# A nanobody against tubulin-specific chaperone A

A tyrosine sits among glutamates and methionines on a helical face of tubulin-specific chaperone A from Yarrowia, the target of this nanobody. All structures and binding outcomes here are computed predictions, not measurements.

Target sequence, possibly a single domain: MPSQIKIKTSALGRLIKEEKLYKQETAEQAARVEKMKANGEDEYDIKKQIEVLKDTEQMVPVMRKKIDEMKASLEGILVSMRRILGGRLGGKVTPPLVLGMKLMKR

Starting nanobody: QVQLVESGGGMVQPGGSLRLSCAASGFDVDIYNMSWVRRAPGKGPEWVSTIIVGNGRINYADSVKGRFTISRDNAKNTLYLQMNSLKPEDTALYYCAARRYVGPLLHWGQGTQVTVSS

Numbering is sequential along each chain, not an antibody scheme. Each trial mutates the running best, initially the starting nanobody.

## CDR1 and CDR3 against the helices

Q: Does the I31A/Y101F variant show enhanced predicted affinity over the running best?

A: No, diminished. In the start, binder I31 rests against target M63 and K66 and makes a backbone hydrogen bond to Y22, while binder Y101 lies against target D55 and T56. The variant loses hydrophobic bulk and a hydroxyl and cannot be placed reliably. Neither mutation can be blamed alone.

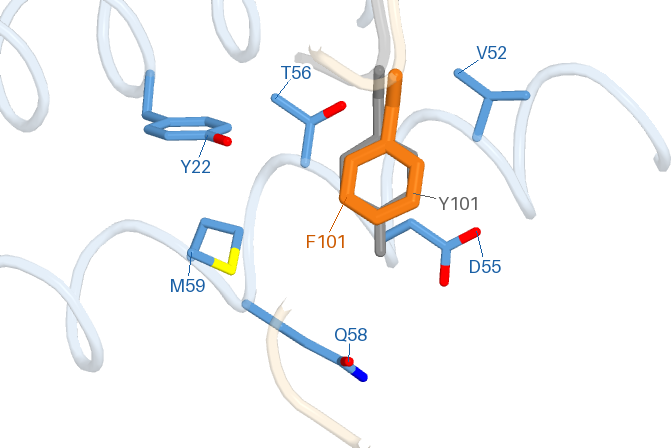
Y101F is shown with the old side chain gray, the new one orange, and target residues including D55, T56 and M59 blue. Dashes in these pictures mark polar contacts in a single prediction; the text counts only contacts that most of the models share.

Q: If we make D28N/Y101H, do we lose predicted affinity?

A: Yes, it falls. Binder D28, which grazes target K66, loses its charge, and a smaller, more polar ring replaces the tyrosine against target D55 and T56. The resulting pose is uncertain, and the two effects cannot be separated.

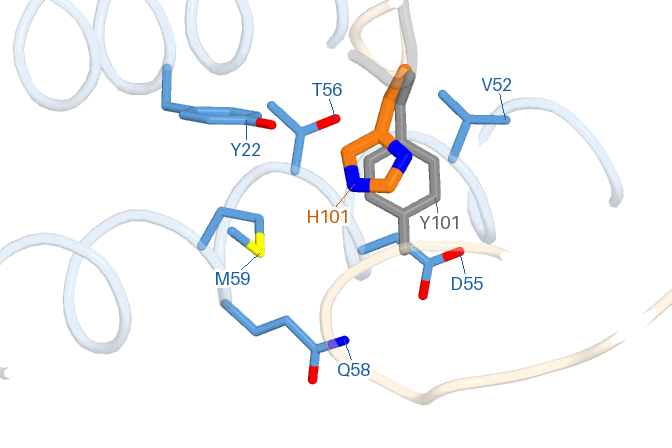
Y101H appears with target Y22, D55, T56 and M59.

Q: Suppose someone swaps in L105R. Would that be an upgrade for predicted binding?

A: Yes, an upgrade. The CDR3 leucine has no consistent target contact, whereas arginine reaches target L21, plausibly using its long hydrocarbon stem. Binder I31 and V102 also gain contact with target E18 and T56, respectively, although binder R57 loses its salt bridge to target D55. L105R is carried forward.

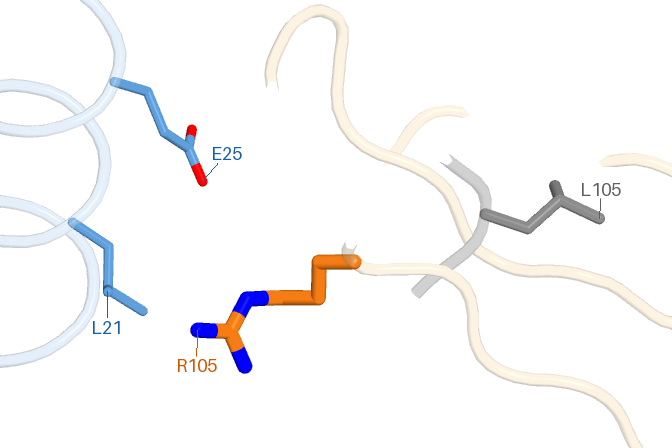
L105R is overlaid beside target L21 and E25.

Q: Does I31W compromise modelled binding relative to the running best?

A: Yes, severely. The CDR1 isoleucine fits against target E18, M63 and K66, but tryptophan yields no dependable pose. Its double ring is probably too large for that space.

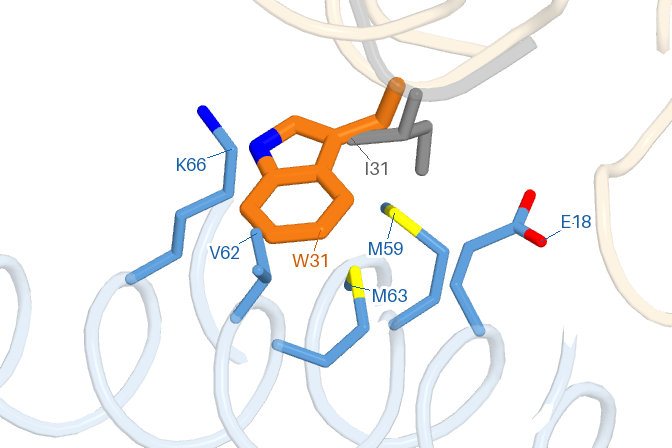
I31W is overlaid among target E18, M59, M63 and K66.

Q: Does the D30P variant show enhanced computed affinity?

A: No, greatly diminished. D30 in CDR1 forms a salt bridge with target K66, and the variant has no clear placement. Proline removes the charge and restricts the backbone, either of which could explain the loss.

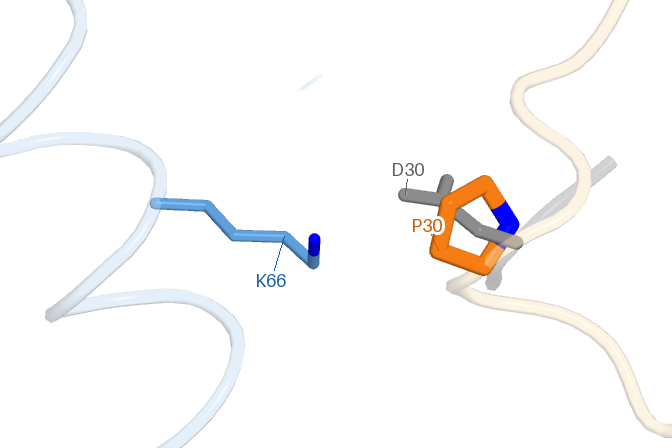
D30P appears beside target K66.

## The CDR3 contact strip and its CDR1 neighbor

Q: If we make Y101A, do we lose predicted affinity?

A: No, it is about the same. Tyrosine presses against target D55 and T56, while alanine only brushes these, Y22 and V52. Binder D28 and R57 gain salt bridges to target K66 and D55, respectively, which may compensate. The ring seems dispensable, but the running best keeps Y101.

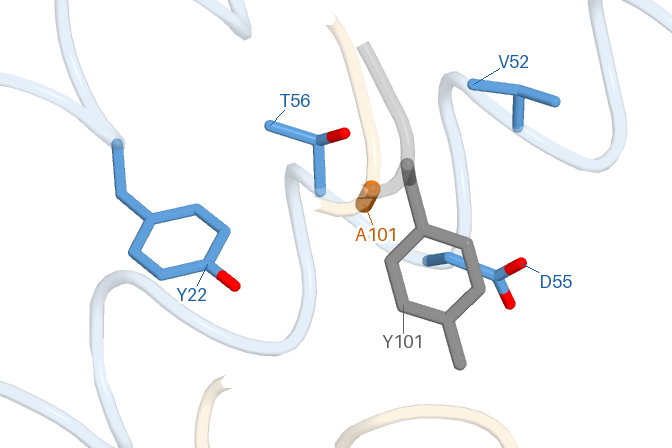
Y101A appears with target Y22, V52, D55 and T56.

Q: Suppose someone swaps in Y101E. Would that upgrade modelled binding?

A: No, it is a downgrade. The nanobody adopts a different pose, in which E101 forms a salt bridge with target R14 but lies near the negative E18. Since the original position borders target D55, charge repulsion may disfavor an acid there.

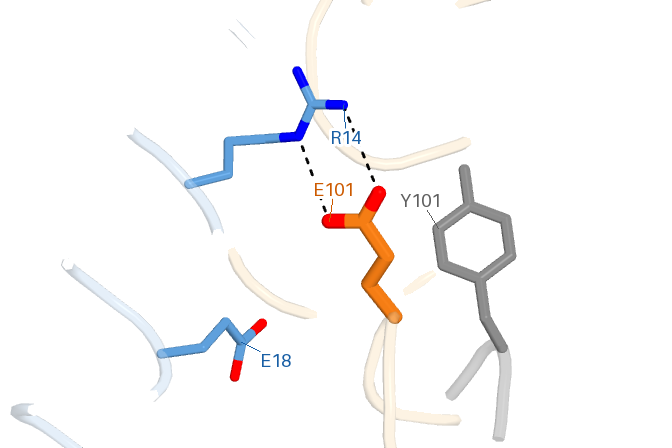
Y101E is overlaid beside target R14 and E18.

Q: Does R100P compromise predicted binding?

A: Yes, badly. Binder R100 forms salt bridges with target E18 and E25 and lies along Y22, a good match of positive tip and long stem to an acidic, aromatic patch. Proline offers neither feature and may distort CDR3. No reliable pose emerges.

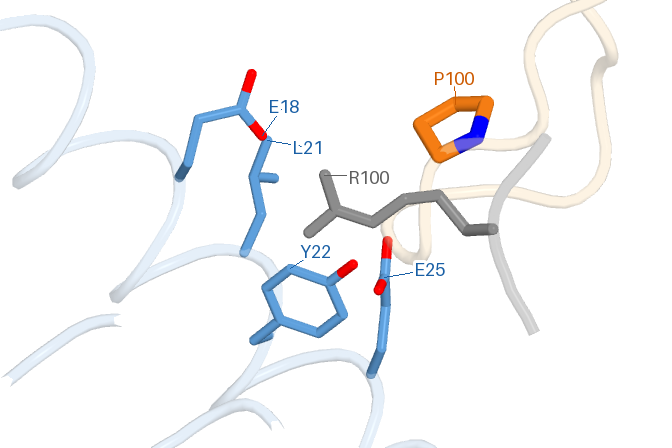
R100P is overlaid among target E18, L21, Y22 and E25.

Q: Does the V102P variant show enhanced predicted affinity?

A: No, sharply diminished. Binder V102 nestles against target E25, Q29 and T56, whereas the variant's placement is unresolved. Proline is similar in size, so its shape or backbone constraint may be the problem.

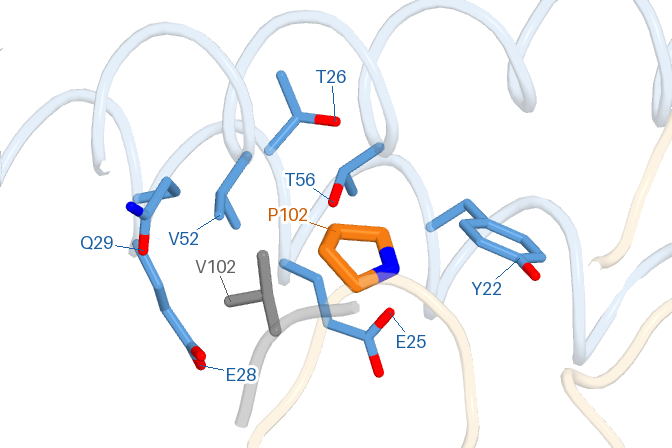
V102P is overlaid near target E25, Q29 and T56.

Q: If we make I31F/V102P, do we lose computed affinity?

A: Yes, it falls steeply. The mutations alter both the CDR1 contact with target E18, M63 and K66 and the CDR3 contact with E25, Q29 and T56, leaving no trustworthy pose. V102P alone is already very costly, so this says little about I31F.

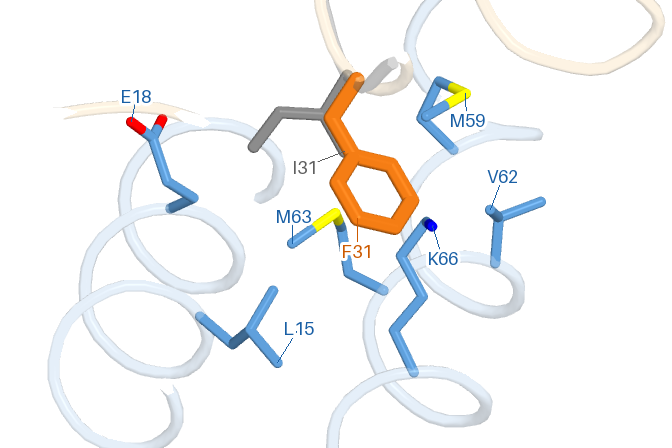
I31F is overlaid among target L15, E18, M63 and K66.

Q: Suppose someone swaps in V102L. Would that be an upgrade for expected binding?

A: No, a large downgrade. Leucine remains hydrophobic but is longer and branches farther from the backbone, and the variant cannot be positioned with confidence. The space by target E25, Q29 and T56 seems to suit valine's compact shape.

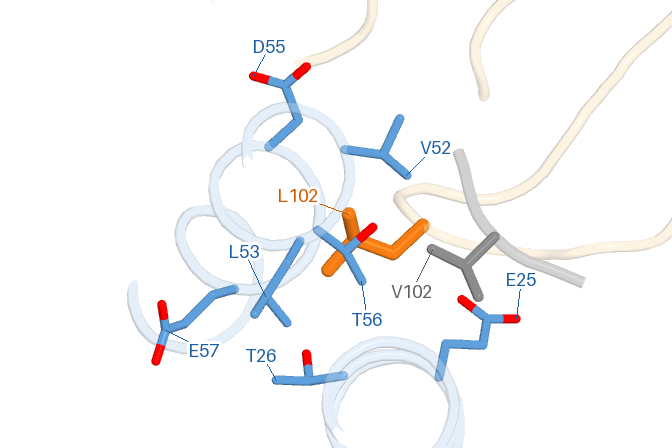
V102L is overlaid near target E25, V52 and T56.

## CDR2 and CDR3 along the helical face

Q: Does V53A compromise predicted binding relative to the running best?

A: No, it is an improvement. Valine and alanine at this CDR2 position both touch target M59, so the contacts do not explain the gain. The smaller side chain may simply fit more comfortably. V53A joins L105R in the running best.

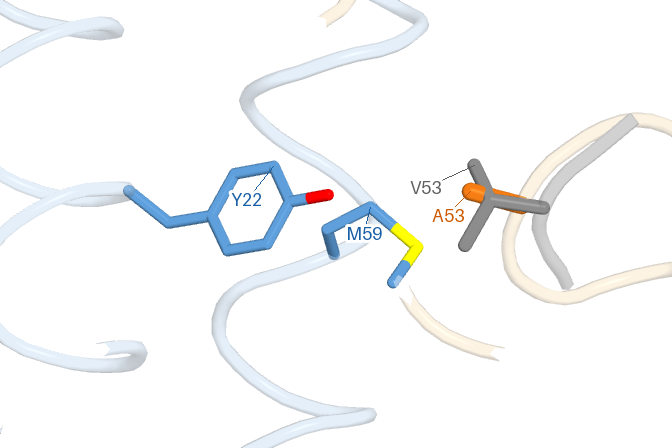
V53A appears with target Y22 and M59.

Q: With A53 in place, does V102L show enhanced modelled affinity?

A: No, it is again greatly diminished. Valine's fit against target E25, Q29 and T56 gives way to an uncertain pose. Trimming CDR2 apparently does nothing to accommodate leucine in CDR3.

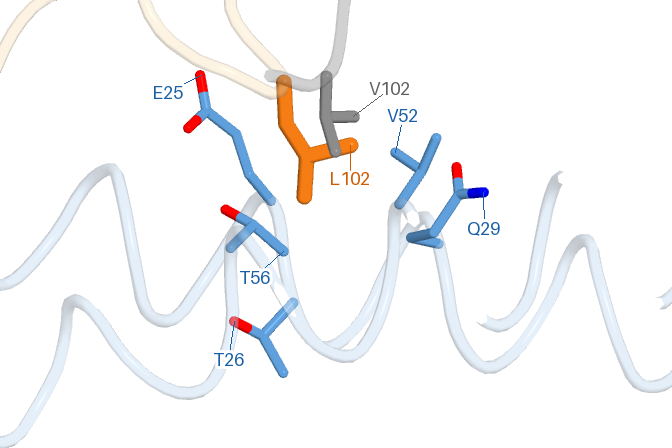
V102L is overlaid among target E25, T26, Q29, V52 and T56.

## CDR1 and the edge of the site

Q: If we make F27Y/I31F, do we lose predicted affinity?

A: Yes, a great deal. Binder F27 skims target R14 and E18, and Y27 skims only E18. Binder F31 keeps the backbone bond to target Y22 and contact with M59, M63 and K66, but trades E18 for L15. Binder Y32 loses its hydrogen bond to target E18, and binder Y101 leaves target T56. The bulkier F31 may disturb the fit, though neither mutation is isolated.

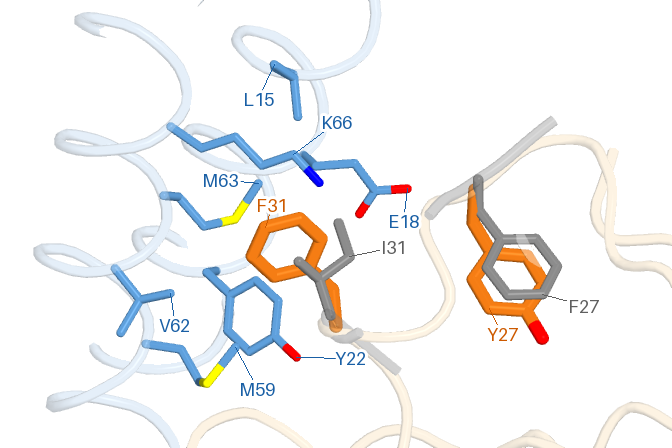
F27Y/I31F appears with target L15, E18, Y22, M59, M63 and K66.

Q: Suppose someone swaps in F27L/I31V. Would that upgrade computed binding?

A: Yes, an upgrade. Binder L27 retains only a glancing contact with target R14. Binder V31 gives up target M59 but keeps E18, M63, K66 and the backbone bond to Y22. Smaller side chains may let CDR1 settle better, though the credit cannot be divided. Both mutations are carried forward.

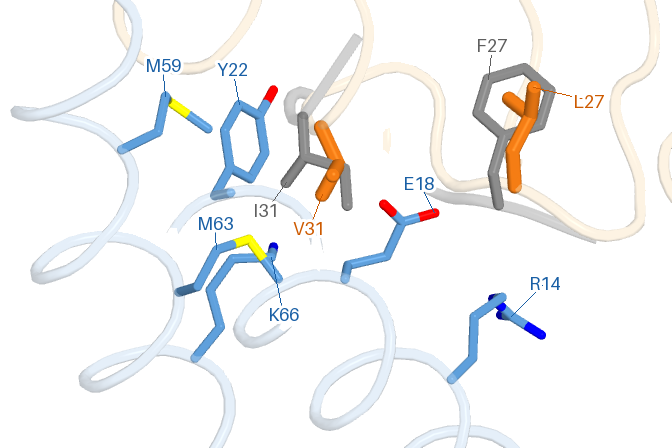
F27L/I31V appears with target R14, E18, Y22, M59, M63 and K66.

Q: Does L27R compromise predicted binding relative to the running best?

A: Yes, heavily. Although binder L27 hardly meets target R14, the arginine variant has no convincing pose. Repulsion between the two positive side chains is a plausible cause.

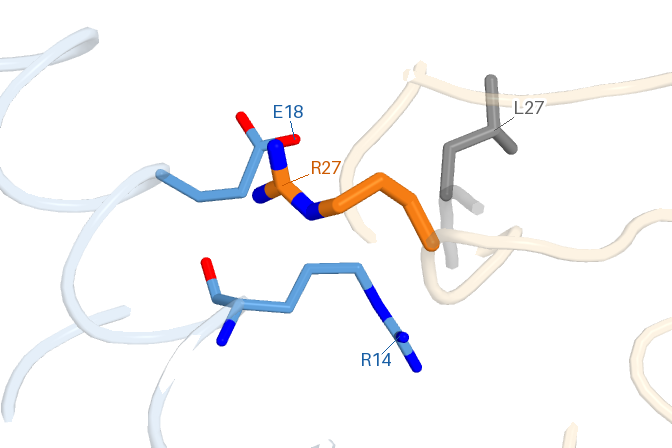
L27R is overlaid beside target R14 and E18.

## The whole interface

The overall best design carries F27L/I31V/V53A/L105R. It is predicted to bind far better than the start, with a confidently modelled interface.

Final nanobody: QVQLVESGGGMVQPGGSLRLSCAASGLDVDVYNMSWVRRAPGKGPEWVSTIIAGNGRINYADSVKGRFTISRDNAKNTLYLQMNSLKPEDTALYYCAARRYVGPRLHWGQGTQVTVSS

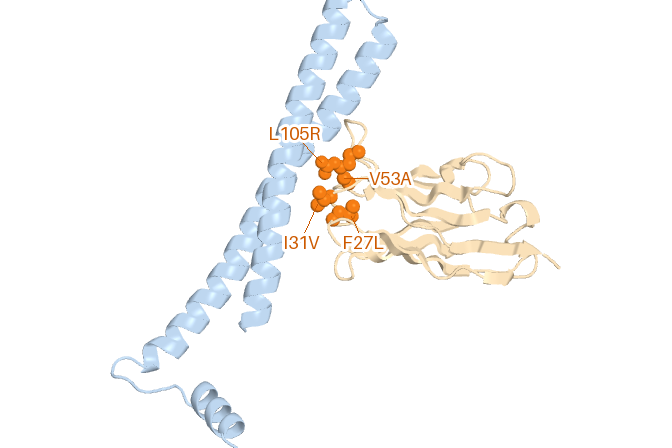
The final complex shows the target in pale blue, the binder in pale orange, and the side chains of F27L/I31V/V53A/L105R as orange spheres.

The predictions favor an interface carried by CDR1 and CDR3, with complementary charges: binder R100 against target E18 and E25, binder D30 against target K66, and binder D28 against target R14. Binder Y32 adds a hydrogen bond to target E18.

For packing, they favor compact binder side chains: valine at 31 against target M63 and K66 (tested together with leucine at 27), alanine at 53 against target M59, and valine at 102 against target E25, Q29 and T56. Arginine is preferred to leucine at binder position 105, although its contact with target L21 is not a steady feature of the final interface. Binder position 101 accepts tyrosine or alanine.

On the binder, the predictions argue against proline at 30, 100 or 102, leucine at 102, glutamate at 101, arginine at 27, and tryptophan, and possibly phenylalanine, at 31.